The target is a cupin type-2 domain-containing protein from Mycobacterium. The site considered here spans strands, loops and short helices, including much of the C-terminal stretch, and mixes charged side chains with hydrophobic ones. The binder is an antibody Fv.

Target sequence: MFVSNAREAEPFVAADLSEIRLLVDRATMGIASVSLAHATVAAGAETMWHRLDDTDEIYFVLSGRGLISVGDESRMVGRGDTVWIPAGTPQKIQNVGPGPLAFLCACGPAYVPECDQRVVP

Starting Fv: VH: EVQLVQSGAEVKKPGASVKVSCKASGYTFTDHRIHWVRQAPGQGLEWIGGIYPYNGRTKYRQKFQGRVTMTADTSTSTVYMELSSLRSEDTAVYYCARIDYKIYPGYTFSGFAVWGQGTLVTVSS VL: DVQVTQSPSSLSASVGDRVTITCRSSQSLLGWYNIILLSWYLHKPGKAPQLLIYEASKLQSGVPDRFSGSGSGTDFTLTISSLQPEDFATYYCMQNVTYPYTFGQGTKVEIK

Predicted starting complex, target first:
Amino acid sequence: MFVSNAREAEPFVAADLSEIRLLVDRATMGIASVSLAHATVAAGAETMWHRLDDTDEIYFVLSGRGLISVGDESRMVGRGDTVWIPAGTPQKIQNVGPGPLAFLCACGPAYVPECDQRVVP
Amino acid sequence: EVQLVQSGAEVKKPGASVKVSCKASGYTFTDHRIHWVRQAPGQGLEWIGGIYPYNGRTKYRQKFQGRVTMTADTSTSTVYMELSSLRSEDTAVYYCARIDYKIYPGYTFSGFAVWGQGTLVTVSS
Amino acid sequence: DVQVTQSPSSLSASVGDRVTITCRSSQSLLGWYNIILLSWYLHKPGKAPQLLIYEASKLQSGVPDRFSGSGSGTDFTLTISSLQPEDFATYYCMQNVTYPYTFGQGTKVEIK
């Protein structure tokens, strides 16, 4: 049995200034089928457009209000909303609320860096 | 001590196919993509494509699409690259290579840190 | 596609010289994790390419510290502070921010 705690995970800041904490991943747990991360986007900030090749992603919103874009579709999301982002589909989320936007990111199969491609015009 | 060991040199005629193997050791085979890069005589390095052994999915540079097939055999930790309809300009040294990454402490995503020894493929009539 | 272009295509130098090679990309090479996905390789005939520098400026383990990388955005530089006999080779930059991964055309460093 493996137990991790977000407070024990070393955070890192992505190029869009979002903070990412890896909770369950291949590097720390040796698991290949699924991964989980916690993400925070500051007020007035947004993520870069990117896609995850070969892995599906699910966002589960913990707090705040966001504008999620998946391919050509966009929708407002808040606490408790769950978004499926099909493998290879461009994605972006913008924080449109006054406080931090926090959400979980689940990937199946587990996230590896080589799946993460920047969306280029 | 991550290692990639390739099959030996091949001589082929135009129109034939070649299949080059790349056996991986020293790491969990399904954790990393294996990429193929070639160098023709007097030319620079050229990325051909890559395969993710976890699920067998591939990405190919467009110029090779339709002529290249990459496969992975997880039971032997071996990747294969097959190039068909060979032409004289396919004469090159073919390398398999792997990118290193880590997520702790701090994220890193290196370039091709691990290379096979190379396989010379000669296409001549 | 993201293209990378090296300059010069070749140069002649003597042992002990400072050598500078540039690489320019058609687009920013900043990846999702706020890292620059530009790497430098040394390649000699009959040998596999050798990674020298990754993330634009980080020295690969086992590579002498006379090699250094710098740059951001679209303009990058590989510097060899004091050229040694084993450094006469062809050098390549590569981007791996998105597929297809692309190499520069190479810079051949020859004995003067």

Antibody residues are labeled VH or VL and numbered sequentially along each chain; residues without a chain label belong to the target. Each candidate is compared with its parent, the best design so far. Every structure and every effect on binding here is a computational prediction, with nothing measured.

## Candidate 1: VH 57 and VH 101

Glutamine in place of VH Arg57, with phenylalanine in place of VH Tyr101, is predicted to be damaging. In the parent, the CDR-H2 arginine rests against target Asp54, and the CDR-H3 tyrosine covers Val112 and Pro113. The pair removes a charge and a hydroxyl, but the new complex is too uncertain to show which loss matters.

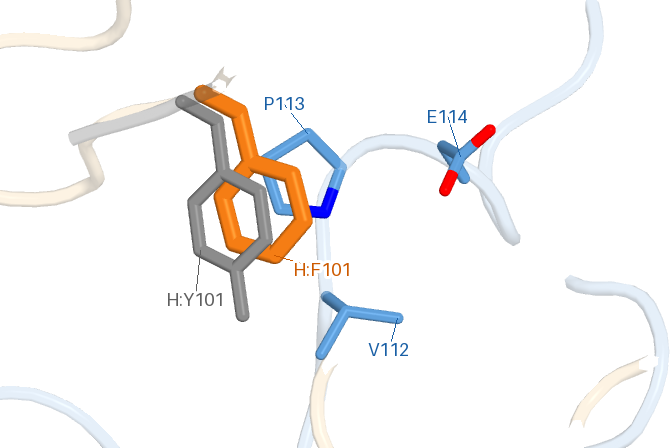
Phenylalanine (orange) in place of VH Tyr101 (gray), with target Val112, Pro113 and Glu114 (blue). Here and below, any dashes link polar atoms that lie close in one sampled model; the text goes by what most predictions agree on, which may be fewer bonds.

## Candidate 2: VH 54 and VL 99

Valine in place of VH Tyr54 and asparagine in place of VL Tyr99 are predicted to be tolerated. The valine still reaches target Pro109 but loses Ala32. The asparagine trades packing on Gln117 for hydrogen bonds to Arg51, Asp53 and Gln117. Polar gains may offset lost packing, and the parent stays.

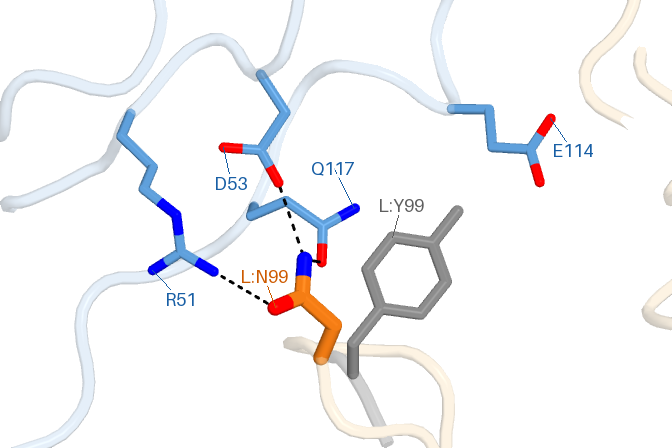
Asparagine in place of VL Tyr99, with target Arg51, Asp53, Glu114 and Gln117.

## Candidate 3: VH 103

Glutamate in place of VH Ile103 is predicted to be severely damaging. This CDR-H3 isoleucine sits against target Leu22 and Ala27. The mutant cannot be placed reliably, but a plausible explanation is the cost of stripping water from a carboxylate on a nonpolar patch.

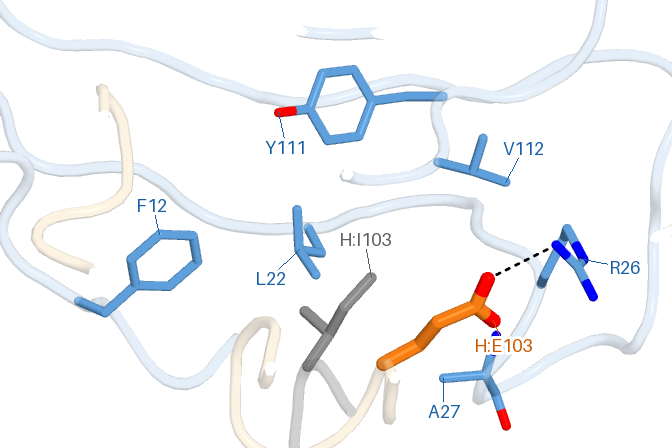
Glutamate in place of VH Ile103, with target Leu22, Arg26, Ala27 and Tyr111.

## Candidate 4: VL 34

With methionine in place of VL Asn34, the predicted effect is damaging. The CDR-L1 asparagine lies against target Ala14 and Ala15. A longer side chain may fit poorly there, though no dependable structure emerges to support that idea.

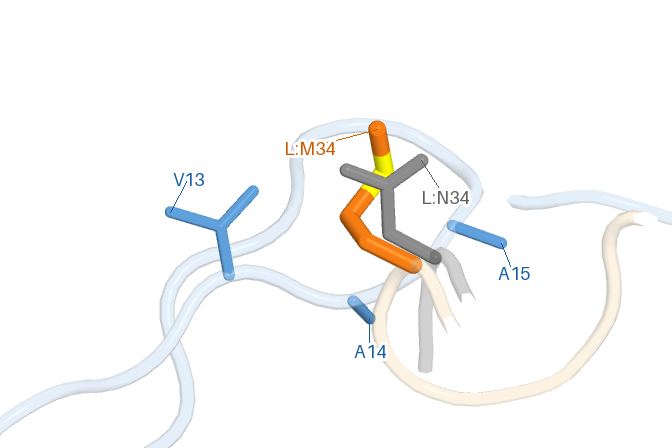
Methionine in place of VL Asn34, with target Val13, Ala14 and Ala15.

## Candidate 5: VH 104 and VL 31

Arginine in place of VH Tyr104, together with tryptophan in place of VL Gly31, is predicted to be advantageous. In CDR-H3, the tyrosine touches target Glu10 and Leu22. The arginine leaves Glu10, lies along Leu22 and Ala27, hydrogen-bonds to the Leu22 backbone and forms a salt bridge with Asp25.

In CDR-L1, the glycine only grazes Ala15 and Met48, whereas tryptophan covers Pro113 and Asp116 and bonds to the Asp116 backbone. Either mutation could supply the gain, and both enter the new parent.

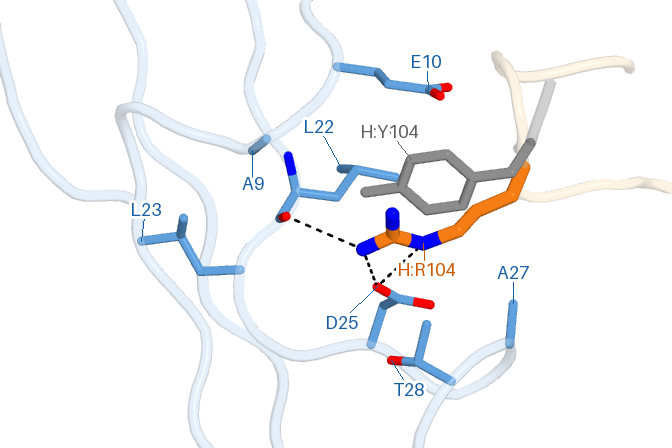
Arginine in place of VH Tyr104, with target Glu10, Leu22, Asp25 and Ala27.

## Candidate 6: VL 99

Arginine in place of VL Tyr99 is predicted to be strongly advantageous. This CDR-L3 position keeps its packing and backbone hydrogen bond with target Gln117, while adding a salt bridge to Asp53 and a hydrogen bond to the Glu114 backbone. A long, positive side chain appears to suit this acidic area, even though VH Lys59 loses its own bridge to Asp53 in this model. The arginine is carried forward.

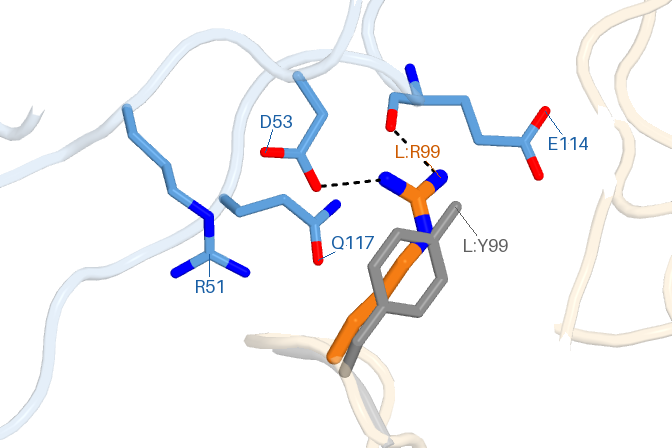
Arginine in place of VL Tyr99, with target Asp53, Glu114 and Gln117.

## Candidate 7: VL 99 again

Histidine in place of VL Arg99 is predicted to be damaging. The Gln117 contacts survive, but the Asp53 salt bridge becomes a hydrogen bond and the link to the Glu114 backbone disappears. Histidine is shorter and mostly neutral, which suggests that reach and charge matter here. Arginine stays.

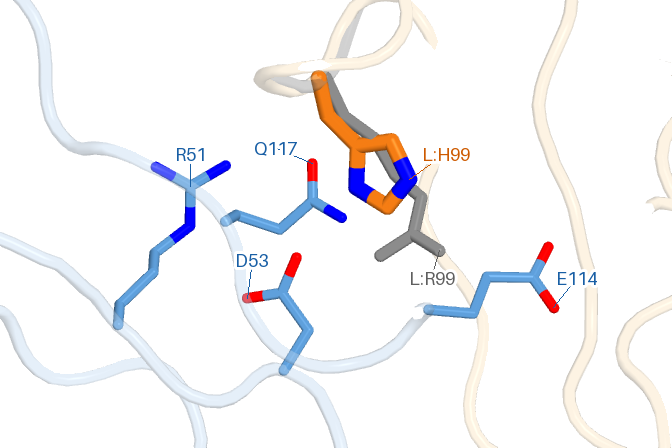
Histidine in place of VL Arg99, with target Asp53, Glu114 and Gln117.

## Candidate 8: VH 108

Tryptophan in place of VH Thr108 is predicted to be tolerated, with no clear change. Both residues merely brush target Pro113 from CDR-H3. The large ring apparently finds little extra surface to cover, and the parent keeps threonine.

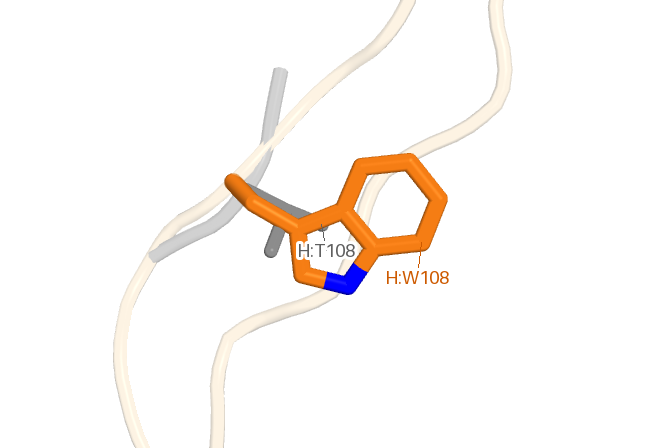
Tryptophan in place of VH Thr108, with no target residue near enough to draw.

## Candidate 9: VL 27

Phenylalanine in place of VL Gln27 is predicted to be an advantageous mutation. The CDR-L1 glutamine contacts only target Val120, while the ring spans Arg118, Val120 and Pro121. An aromatic face probably suits the valine, the proline and the arginine's hydrocarbon stem. Nearby, VL Trp32 leaves Ala14 and gains Thr47, Met48 and His50. This candidate becomes the parent.

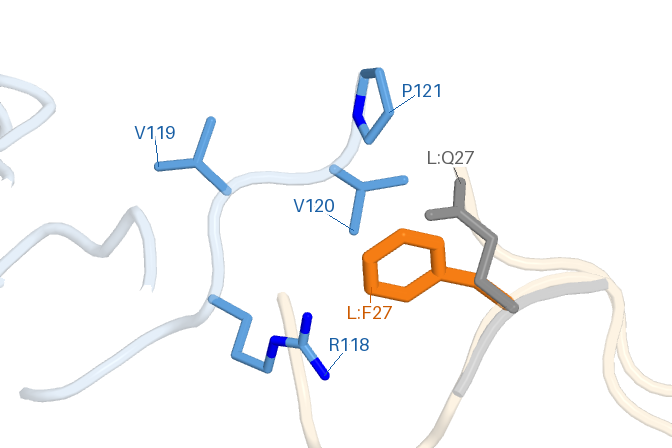
Phenylalanine in place of VL Gln27, with target Arg118, Val120 and Pro121.

## Candidate 10: VH 33 and VL 30

Combining histidine in place of VH Arg33 with phenylalanine in place of VL Leu30 is predicted to be tolerated. In CDR-H1, histidine exchanges the arginine's salt bridge with target Asp54 for hydrogen bonds to Asp54 and Glu114. VL Arg99 picks up a bridge to Asp54, perhaps compensating. VL 30 keeps its backbone hydrogen bond to Arg118 with either side chain. Neither mutation is kept.

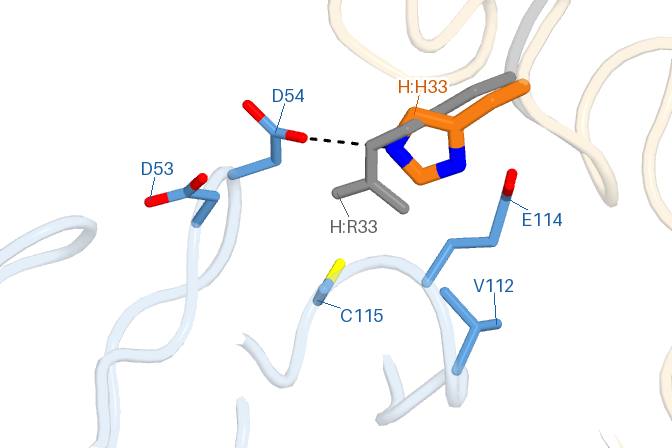
Histidine in place of VH Arg33, with target Asp53, Asp54, Glu114 and Cys115.

## Candidate 11: VH 109 and VL 28

Proline in place of VH Phe109 and tyrosine in place of VL Ser28 are together predicted to be damaging. The phenylalanine lies on target Pro113 and Glu114; proline retains only Pro113 and may also constrain CDR-H3. The tyrosine, like the serine, hardly reaches Arg118. Proline is thus the likelier cause, although the pair cannot establish that.

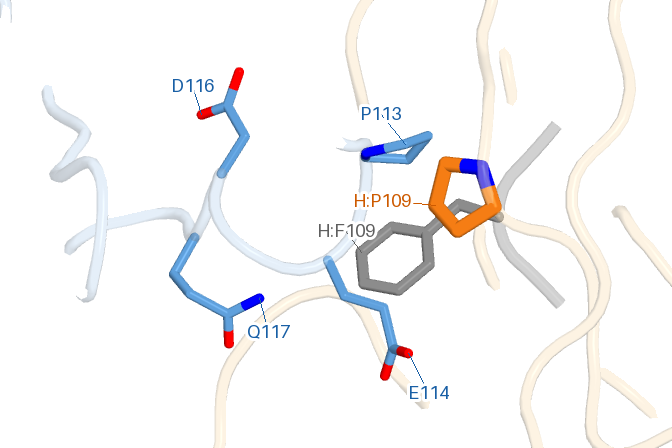
Proline in place of VH Phe109, with target Pro113, Glu114, Asp116 and Gln117.

## Candidate 12: VL 31

For isoleucine in place of VL Trp31, the prediction is damaging. Isoleucine touches target Arg118 but gives up the packing on Pro113 and Asp116 and the bond to the Asp116 backbone. Neighboring VL Trp32 also loses Asp116. Hydrophobicity alone seems insufficient where the indole offers both a broad face and a hydrogen-bond donor.

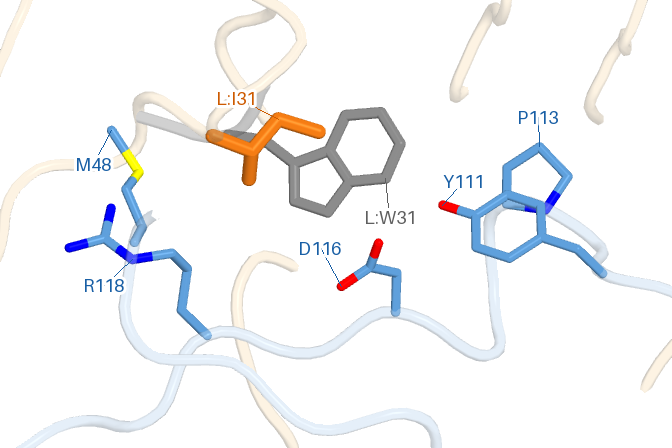
Isoleucine in place of VL Trp31, with target Pro113, Asp116 and Arg118.

## Candidate 13: VH 31 and VH 101

Phenylalanine in place of VH Asp31, with lysine in place of VH Tyr101, is predicted to be severely damaging. The CDR-H1 phenylalanine touches target Arg26 and Ala32 and makes a backbone hydrogen bond to Arg26, but the aspartate's salt bridge to that arginine is gone. The lysine loses Val112 and Pro113 and finds no lasting partner. Lost charge pairing, lost packing or both may be responsible.

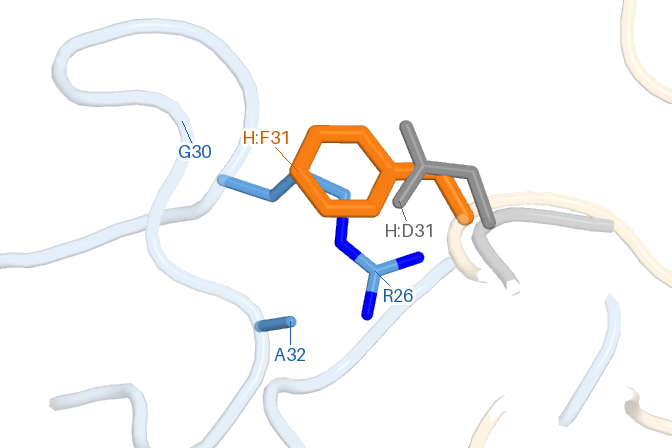
Phenylalanine in place of VH Asp31, with target Arg26, Gly30 and Ala32.

## Candidate 14: VL 33

Valine in place of VL Tyr33 is predicted to be tolerated. The CDR-L1 tyrosine covers target Phe12, Val13, Ala14 and Ile20, a patch that valine only skims. VL Trp32 shifts from Thr47, Met48 and His50 onto Phe12 and Ala14, which may cushion the loss. The parent is unchanged.

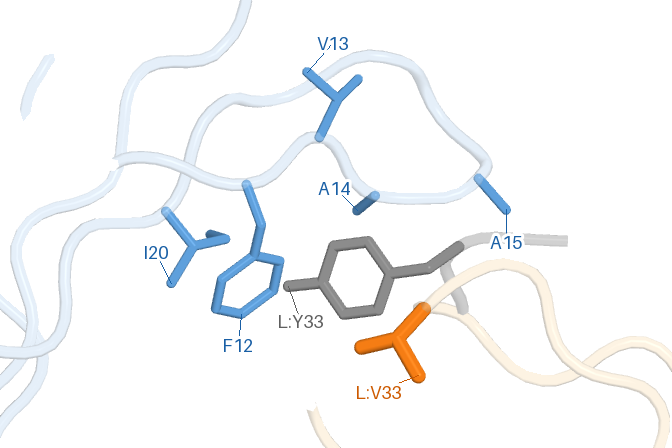
Valine in place of VL Tyr33, with target Phe12, Val13, Ala14 and Ile20.

## Candidate 15: VH 101

Alanine in place of VH Tyr101 is predicted to be tolerated, and is not adopted. It keeps target Pro113 and loses Val112, while VH Ile103 gains contact with Leu22 and Tyr111. The ring therefore looks dispensable. This hints that candidate 1 suffers from losing VH Arg57, and candidate 13 from losing VH Asp31 or introducing lysine's charge.

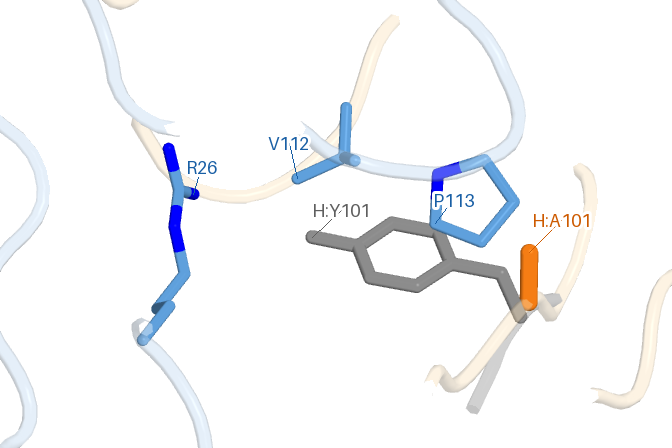
Alanine in place of VH Tyr101, with target Arg26, Val112 and Pro113.

## The resulting design

Candidate 9 is the best of the series and is predicted to bind far better than the start. It carries arginine in place of VH Tyr104, phenylalanine in place of VL Gln27, tryptophan in place of VL Gly31 and arginine in place of VL Tyr99.

Its sequence: VH: EVQLVQSGAEVKKPGASVKVSCKASGYTFTDHRIHWVRQAPGQGLEWIGGIYPYNGRTKYRQKFQGRVTMTADTSTSTVYMELSSLRSEDTAVYYCARIDYKIRPGYTFSGFAVWGQGTLVTVSS VL: DVQVTQSPSSLSASVGDRVTITCRSSFSLLWWYNIILLSWYLHKPGKAPQLLIYEASKLQSGVPDRFSGSGSGTDFTLTISSLQPEDFATYYCMQNVTRPYTFGQGTKVEIK

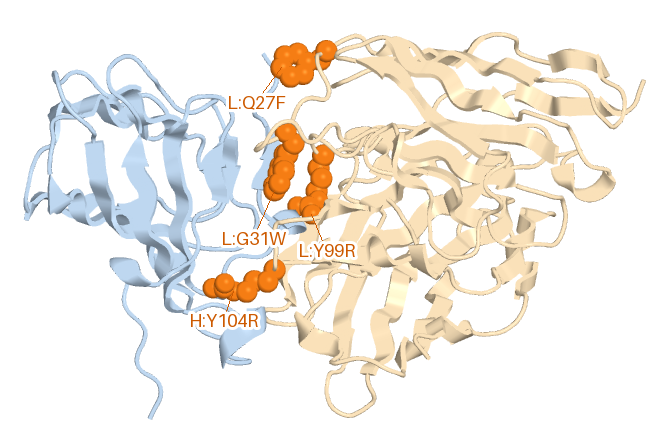
The whole complex, with the target pale blue, the Fv pale orange and side chains that differ from the start as orange spheres.

## What this target wants

The predictions most clearly favor arginine at VL 99, which pairs with target Asp53 and Glu114 in the final model. They also favor aromatic rings along the target's C-terminal stretch: tryptophan at VL 31 against Pro113 and Asp116, and phenylalanine at VL 27 against Arg118, Val120 and Pro121. At VH 103, beside Ala27, they strongly prefer nonpolar isoleucine to glutamate.

Less certainly, since the evidence comes from paired mutations, they favor arginine at VH 104 near Asp25, aspartate at VH 31 opposite Arg26, arginine at VH 57 beside Asp54 and phenylalanine at VH 109 over Pro113 and Glu114.

They leave room for alanine at VH 101, valine at VL 33 or tryptophan at VH 108. The substitutions they most directly argue against are glutamate at VH 103, methionine at VL 34, isoleucine in place of VL Trp31 and histidine in place of VL Arg99.